Engineer: A tryptophan on a helix stands out at this site on the target, a DUF6922 domain-containing protein. The binder is an antibody Fv, numbered sequentially along each chain.

Target: MVERMLKPGDKLPKKLRSLFWDYDLEAIDLEEDKVLIIRRVLSRGSVEDLKWLRRTIGDEEIKGFLLKTKGRGIEKRRLRFYGVIFGLPDKKVREWLKDPSRRIWDERCRG

Starting binder: VH: EVQLLESGGGLVQPGGSLRLSCAASGLTYKHSSMTWVRQAPGKGLEWVSGINSKGDQIYYADSVKGRFTISRDNSKNTLYLQMNSLRAEDTAVYYCAKLHHTYPSIYYWGQGTLVTVSS VL: DIQMTQSPSSLSASVGDRVTITCRSSQGTFDNLAWYQQKPEKAPQSLIYAAYFLHSGVPSRFSGSGSGTDFTLTISNLQPEDFATYYCQQDLNRVLTFGGGTKVEIK

Co-folded model of the target and the binder:
């Protein structure tokens, strides 16, 4: 049994504050809001934010997020970079980048 | 352990009033957006009303607007639904629910309280 | 106004079956669709949020898929405790809208 890194009530580090400008930071719960946190860090986070995410959430769960969402909402250069880091097959990432359904996500402003 | 426990349901005549309460425990209530969802006997789920954590953003379904008032008391960890001008079609089990912090979906459900409106 | 169409309205299945339930929205979503399970005489329970992600404690035989206007809940290897009614839900401007429900019954 792998020990869980996140528990109900665990707080968002203050250094991630700018990624969550549209939320009350004290209300964000690391366990409950894990998917939002992954998406924001992957979409807009710095390299230091990504290192924090990998330590806190773990690579397997981040990879799972990418596989489930097919990288929608993540800019193409970032997605290629994550493909290398998390061991996603290059063919799969290229298929995702060609999928017309991505356009809706790429054209919308979403947090 | 998170618990949401509704109370105040019962039998009331058309045109009457009833006040539902929901006691919350095991969560940080002051940071939680809350909602009421109802289910008429043998029917599906129907959203009734919602309130944000501070209580300054409030929303109602068209079917209850002007008759129902949602409110909260963060010092008592309690959600309320004041129901006035009740009609037979308001007969349902009423569920208190806590929304996700960041997604428009329900994270915790209460057990429900039955409201019956009949002559 | 969002209109949610859930299909089928009911289905009969055996333990071990794979079942799929669909939910269609009159307007596109940003994958904010949720799924709930309700057993007879019980309150609903949260199953899936953000189209794909299991609520805490939900078995991995449940999965969500889809995007835009068309979403699917899949139950693989159906178990006796999975016979229930399933509801989808999304929002528009913080108004929640539920699908009509799908009752999964023992064949």
């Amino acid at each position: 049994m792998v020990e869980r890194m996140l528990k109900p009530g665990d707080k968002l580090p203050k250094k991630l504050r700018s990624l969550f400008w549209d939320y009350d930071l004290e209300a964000i719960d690391l366990e409950e809001d894990k998917v939002l946190i992954i998406r924001r860090v992957l979409s807009r986070g710095s390299v230091e934010d990504l290192k924090w995410l990998r330590r806190t959430i773990g690579d397997e769960e981040i990879k799972g997020f990418l596989l489930k969402t097919k990288g929608r909402g993540i800019e193409k250069r970032r997605l290629r970079f994550y493909g290398v880091i998390f061991g996603l097959p290059d063919k799969k990432v290229r298929e995702w980048l060609k999928d017309p359904s991505r356009r809706i996500w790429d054209e919308r402003c979403r947090g | 352990e998170v618990q949401l426990l509704e109370s105040g349901g019962g039998l009331v005549q058309p045109g009457g009033s009833l006040r539902l309460s929901c006691a919350a425990s095991g969560l940080t209530y002051k940071h939680s957006s809350m909602t009421w969802v109802r289910q008429a006997p043998g029917k599906g789920l129907e959203w009734v009303s919602g309130i944000n954590s501070k209580g300054d953003q409030i929303y109602y379904a068209d079917s209850v607007k002007g008759r129902f008032t949602i409110s909260r008391d963060n010092s008592k960890n309690t959600l309320y639904l004041q129901m006035n001008s009740l009609r037979a079609e308001d007969t349902a089990v009423y569920y208190c629910a806590k929304l996700h912090h960041t997604y428009p979906s329900i994270y915790y459900w209460g057990q429900g309280t039955l409201v019956t409106v009949s002559s | 106004d969002i209109q949610m169409t859930q299909s089928p309205s009911s289905l009969s299945a055996s333990v071990g079956d794979r079942v799929t339930i669909t939910c269609r929205s009159s307007q596109g979503t940003f994958d904010n669709l949720a799924w709930y399970q309700q057993k007879p005489e019980k309150a609903p329970q949260s199953l899936i949020y953000a189209a794909y992600f299991l609520h805490s404690g939900v078995p991995s035989r449940f999965s969500g898929s889809g995007s835009g206007t068309d979403f699917t809940l899949t139950i693989s290897n159906l178990q006796p405790e999975d016979f229930a009614t399933y509801y989808c839900q999304q929002d528009l401007n913080r108004v929640l809208t539920f699908g009509g429900g799908t009752k999964v019954e023992i064949k």

Analyst: All structures and outcomes here are model predictions, untested by experiment. That tryptophan, target W105, meets light-chain F30 and D31. The heavy chain faces an acidic stretch that includes target E32 and D33.

Engineer: Are H to R at heavy-chain position 101 and F to T at light-chain position 53 expected to increase affinity?

Analyst: No; a large decrease is expected. In the starting design, H101 in CDR-H3 hydrogen-bonds to target E32 and D33, while F53 in CDR-L2 rests against target V35, F65 and K68. Both rings go, and the candidate cannot be placed reliably, so either change could be responsible.

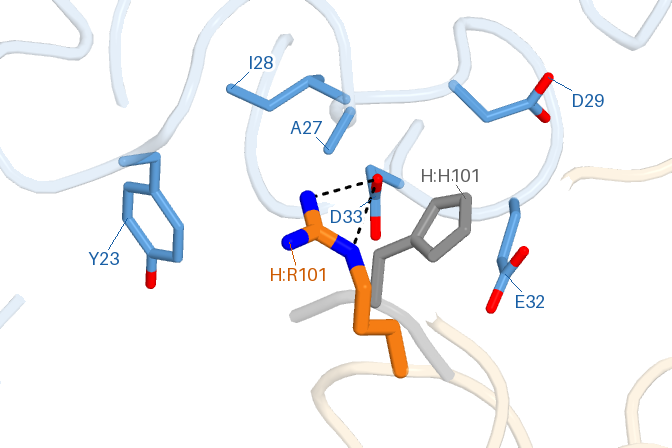
H to R at heavy-chain 101 near target A27, E32 and D33, with the old side chain gray, the new one orange and the target blue. Here and below, any dashes link polar atoms that lie close in one sampled model; the text follows the consensus of the predictions, so the two can differ.

Engineer: Do T to V at heavy-chain 102 and F to L at light-chain 53 help or harm?

Analyst: They are predicted to harm binding badly. T102 in CDR-H3 lies against target Y23 and L36. Valine removes its hydroxyl, and leucine removes the ring at 53. With no dependable bound structure, the effects cannot be separated.

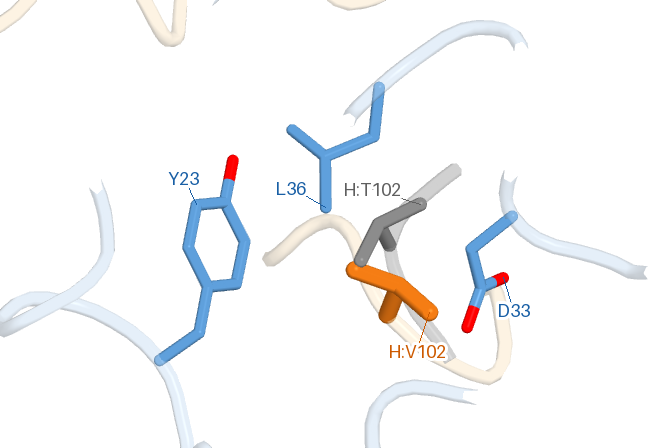
T to V at heavy-chain 102, with target Y23, D33 and L36.

Engineer: With light-chain Y to Q at 52 and F to E at 53, is binding tightened or loosened?

Analyst: Greatly loosened, by the look of the prediction. Y52 in CDR-L2 leans on target K68 and hydrogen-bonds to target R72. The new arrangement is uncertain, but glutamate plausibly suits the hydrophobic patch beside 53 poorly.

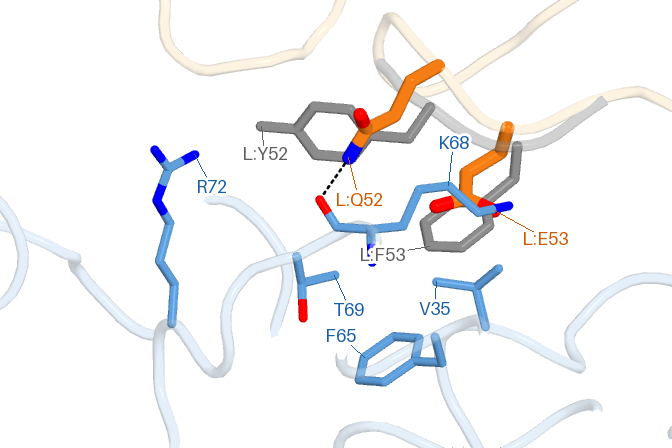
Light-chain Y to Q at 52 and F to E at 53, with target V35, F65, K68 and R72.

Engineer: Should light-chain Y to K at 52 and F to Y at 53 raise affinity?

Analyst: No; a steep drop is expected, with no trustworthy placement. Lysine might be repelled by target K68 and R72, or the added hydroxyl might not fit near target F65. The starting design remains the current lead.

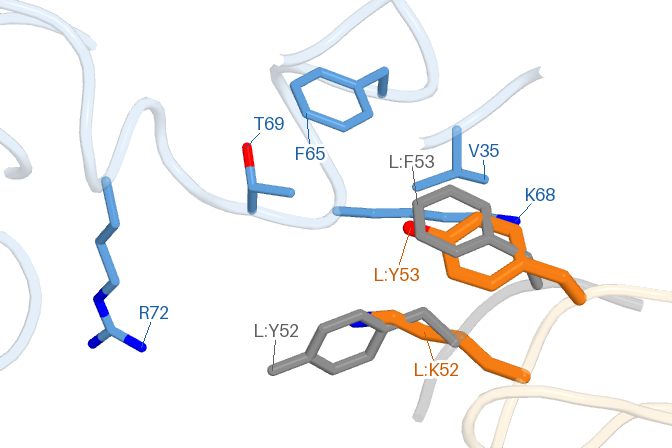
Light-chain Y to K at 52 and F to Y at 53, with target F65, K68 and R72.

Engineer: Tell me plainly whether H to Y at heavy-chain 101 and F to V at light-chain 30 help or harm.

Analyst: They help, in the prediction, and this becomes the current lead. Y101 gives up histidine's hydrogen bonds but lies against target Y23, A27 and I28 and bonds to the backbone of target D24. V30 in CDR-L1 keeps the contacts with target W105 and R108. The tyrosine's fit may explain the gain, though neither change is isolated.

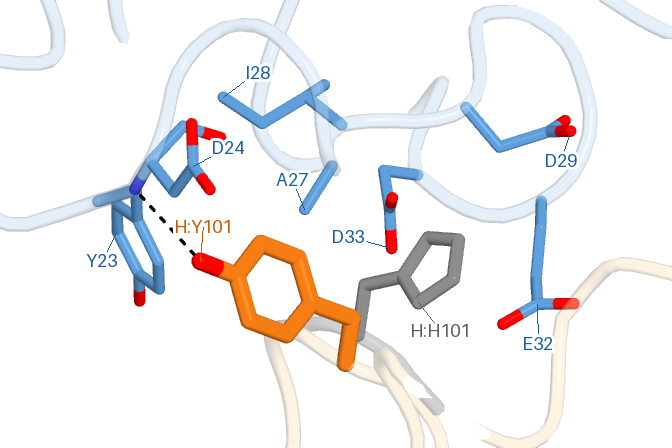
H to Y at heavy-chain 101, with target Y23, D24, A27 and I28.

Engineer: What happens to binding with Y to F at heavy-chain 107, D to S at light-chain 31 and F to E at light-chain 53?

Analyst: It is predicted to loosen sharply. In the current lead, Y107 in CDR-H3 touches target E32, and D31 in CDR-L1 touches target W105. No clear binding mode emerges. Replacing F53 is again a suspect, although always in company.

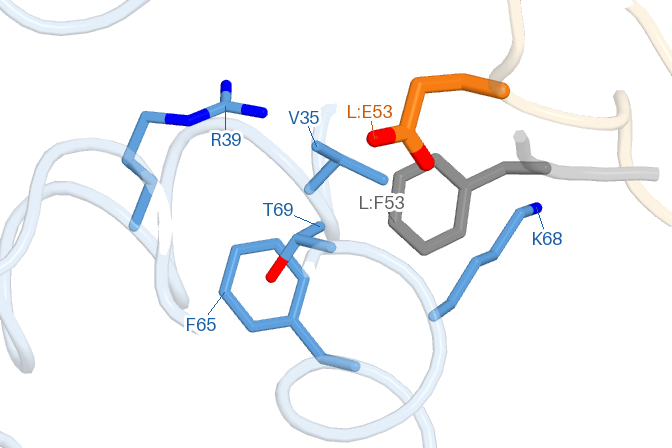
F to E at light-chain 53, with target V35, F65, K68 and T69.

Engineer: Is T to S at heavy-chain 102 expected to increase affinity?

Analyst: Yes, an increase is expected, making this the current lead. Serine keeps threonine's hydrogen bond to target D33 and its contacts with target Y23 and L36. Heavy-chain Y101 also gains a backbone hydrogen bond to target E32. Shedding a methyl group may let the loop settle better.

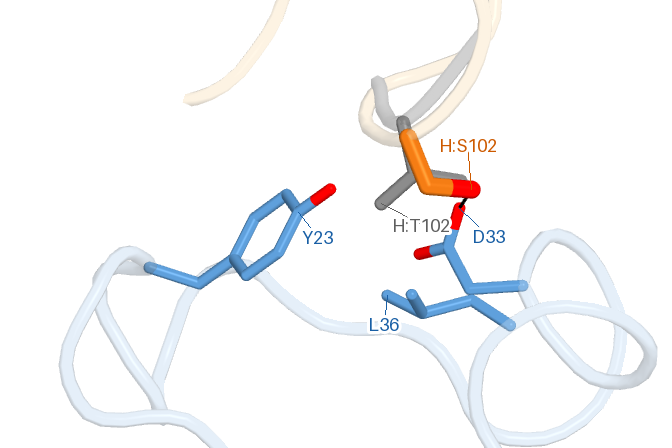
T to S at heavy-chain 102, with target Y23, D33 and L36.

Engineer: Do S to L at heavy-chain 102 and G to F at light-chain 28 help or harm?

Analyst: Heavy harm is predicted. Leucine cannot make serine's side-chain bond to target D33, and phenylalanine adds bulk in CDR-L1 where glycine only grazes target I104. The modelled complex is too uncertain to apportion blame.

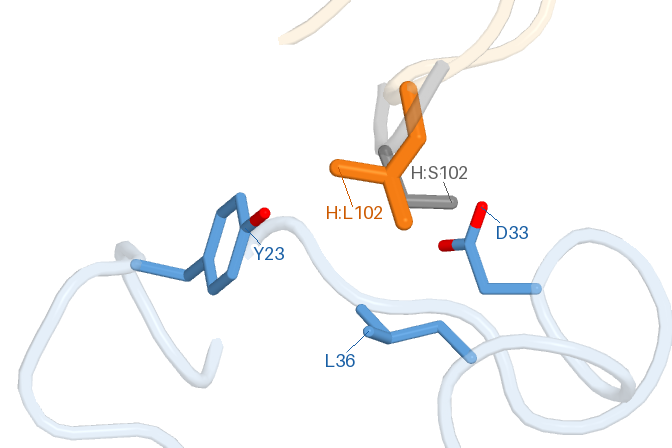
S to L at heavy-chain 102, with target Y23, D33 and L36.

Engineer: With heavy-chain H to L at 31 and Y to N at 107, plus light-chain Y to L at 52, is binding tighter or looser?

Analyst: Looser, as modelled. L31 in CDR-H1 keeps target A27 but loses E26, and N107 hardly reaches target E32. L52 retains target K68 and T69 but cannot hydrogen-bond to R72. Light-chain D31's salt bridge to target R72 and heavy-chain Y101's backbone bond to target E32 also disappear.

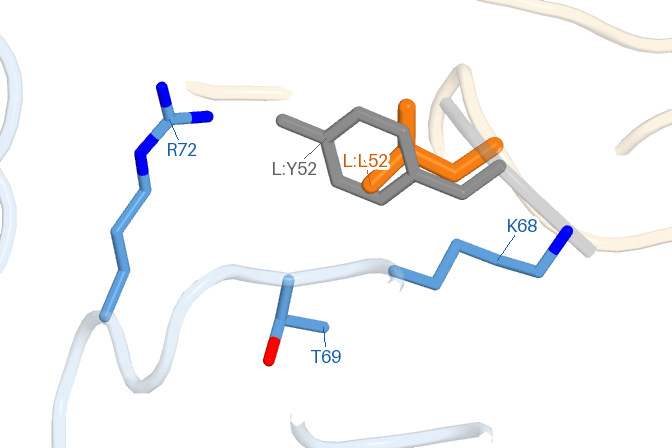
Y to L at light-chain 52, with target K68, T69 and R72.

Engineer: Should heavy-chain Y to V at 101 and Y to A at 107 raise affinity?

Analyst: No; a decrease is expected. V101 loses target I28 and the bonds to target D24 and E32, while A107 makes no lasting contact. Heavy-chain S102 loses its bond to target D33. Heavy-chain H31 gains one to target D24, apparently too little compensation.

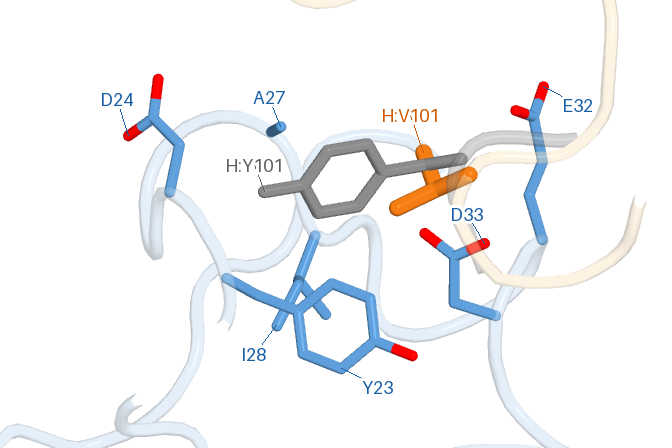
Y to V at heavy-chain 101, with target Y23, D24, A27 and I28.

Engineer: Does S to M at heavy-chain 102 help or harm?

Analyst: It harms predicted binding. Methionine keeps target Y23 and L36 and adds I28, but forfeits the hydrogen bond to target D33. A small polar group seems worth more here than extra hydrophobic contact.

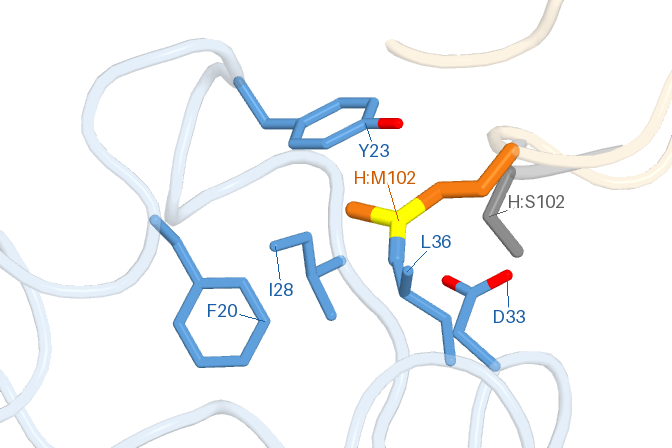
S to M at heavy-chain 102, with target Y23, I28, D33 and L36.

Engineer: With H to L at heavy-chain 31 alone, is binding tightened or loosened?

Analyst: Seemingly neither, in the prediction, so the current lead stays. Leucine loses target E26 and keeps A27. This suggests that the earlier decline involving it owes more to the changes at heavy-chain 107 and light-chain 52.

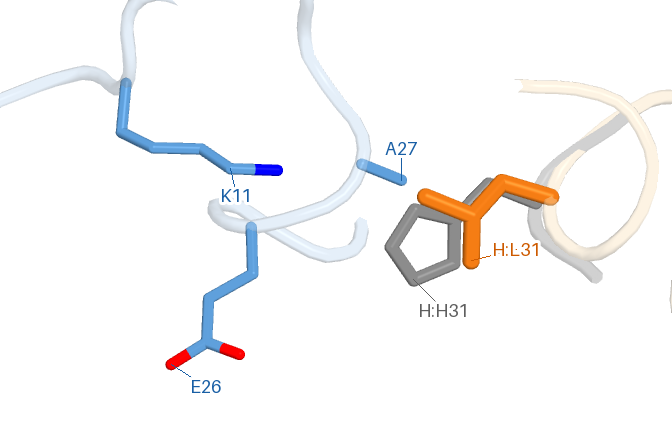
H to L at heavy-chain 31, with target K11, E26 and A27.

Engineer: Are heavy-chain S to Y at 53 and Y to N at 107, with light-chain Y to L at 52, expected to increase affinity?

Analyst: Yes, an increase is expected, and all three enter the current lead. Heavy-chain S53 in CDR-H2 has no consistent contact, whereas tyrosine reaches target D24 and A27 and hydrogen-bonds to D24. N107 now bonds to target E32. L52 touches only target T69, and both light-chain bonds to target R72 go, as does Y101's backbone bond to target E32. Since the other two changes appear in a weaker candidate, the new tyrosine probably drives the gain.

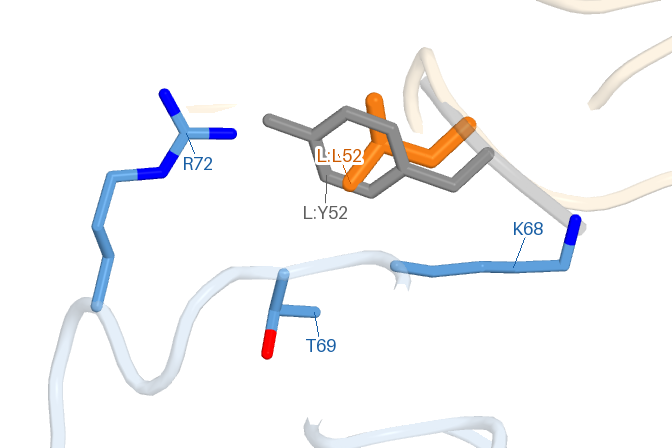
Y to L at light-chain 52, with target K68, T69 and R72.

Engineer: Do Y to F at heavy-chain 101 and Y to F at light-chain 49 help or harm?

Analyst: Harm is predicted. F101 keeps the ring contacts but loses the bond to target D24's backbone, and heavy-chain S102 loses a backbone bond to target D33. F49, in the framework, still touches target V35. The missing hydroxyl at 101 is therefore the likelier cause.

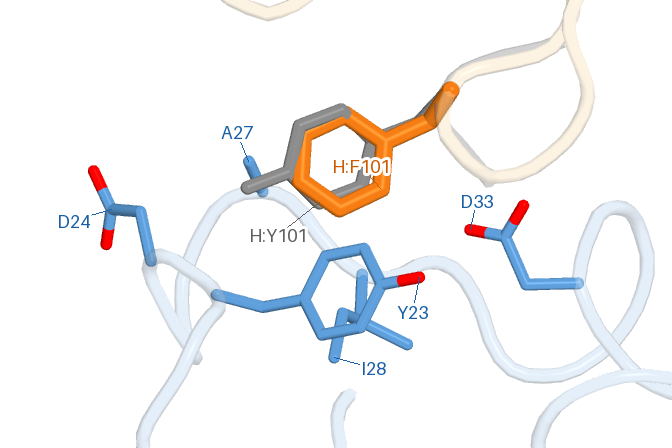
Y to F at heavy-chain 101, with target Y23, D24, A27 and I28.

Engineer: With heavy-chain H to L at 31 and H to I at 100, is binding tightened or loosened?

Analyst: Tightened, by the look of the prediction, so both are kept. L31 loses histidine's bond to target E26's backbone and only skims target K11 and E26. Position 100 in CDR-H3 goes from brushing target E32 to brushing E32 and D33. These contacts do not explain the gain.

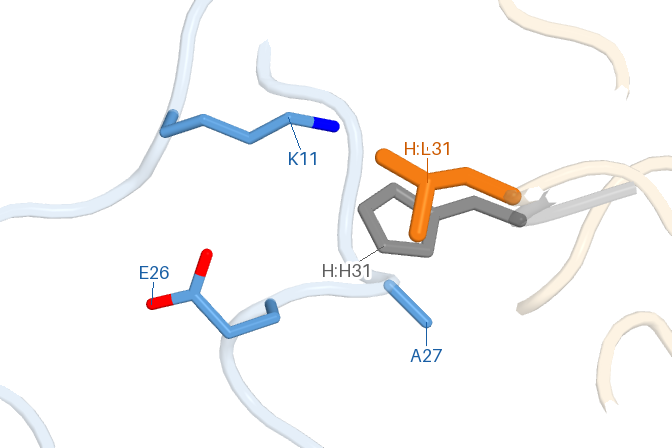
H to L at heavy-chain 31, with target K11, E26 and A27.

Engineer: Which design is best overall?

Analyst: That last candidate, predicted to bind far better than the start, with a confidently modelled interface: VH: EVQLLESGGGLVQPGGSLRLSCAASGLTYKLSSMTWVRQAPGKGLEWVSGINYKGDQIYYADSVKGRFTISRDNSKNTLYLQMNSLRAEDTAVYYCAKLIYSYPSINYWGQGTLVTVSS VL: DIQMTQSPSSLSASVGDRVTITCRSSQGTVDNLAWYQQKPEKAPQSLIYAALFLHSGVPSRFSGSGSGTDFTLTISNLQPEDFATYYCQQDLNRVLTFGGGTKVEIK

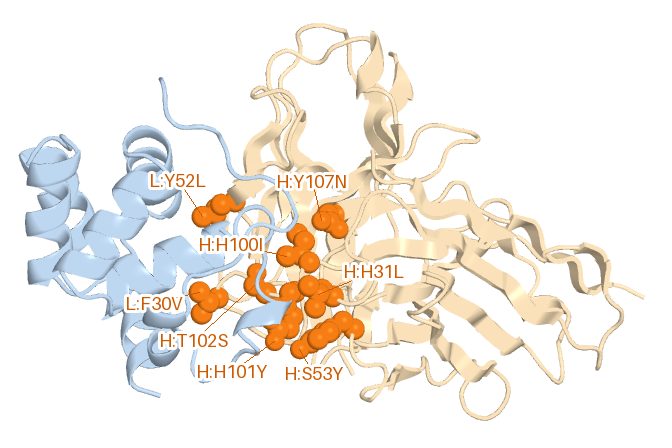
The final complex, target pale blue and binder pale orange, with side chains that differ from the start as orange spheres.

Engineer: What does this target want from a binder?

Analyst: On the heavy chain, the predictions favor tyrosines at 53 and 101, combining ring contacts around target A27 with hydrogen bonds to target D24. They favor a small hydroxyl-bearing side chain at 102 for target D33. In the final model, heavy-chain K54 and K98 form salt bridges with target D24 and E32, and N107 also bonds to E32.

On the light chain, they favor keeping F53 against target V35, F65, K68 and T69, though it is never changed alone. V30 suffices beside target W105, and D31 pairs with target R39. They argue against replacing light-chain F53, putting large hydrophobic side chains at heavy-chain 102, or stripping the ring or hydroxyl from heavy-chain Y101.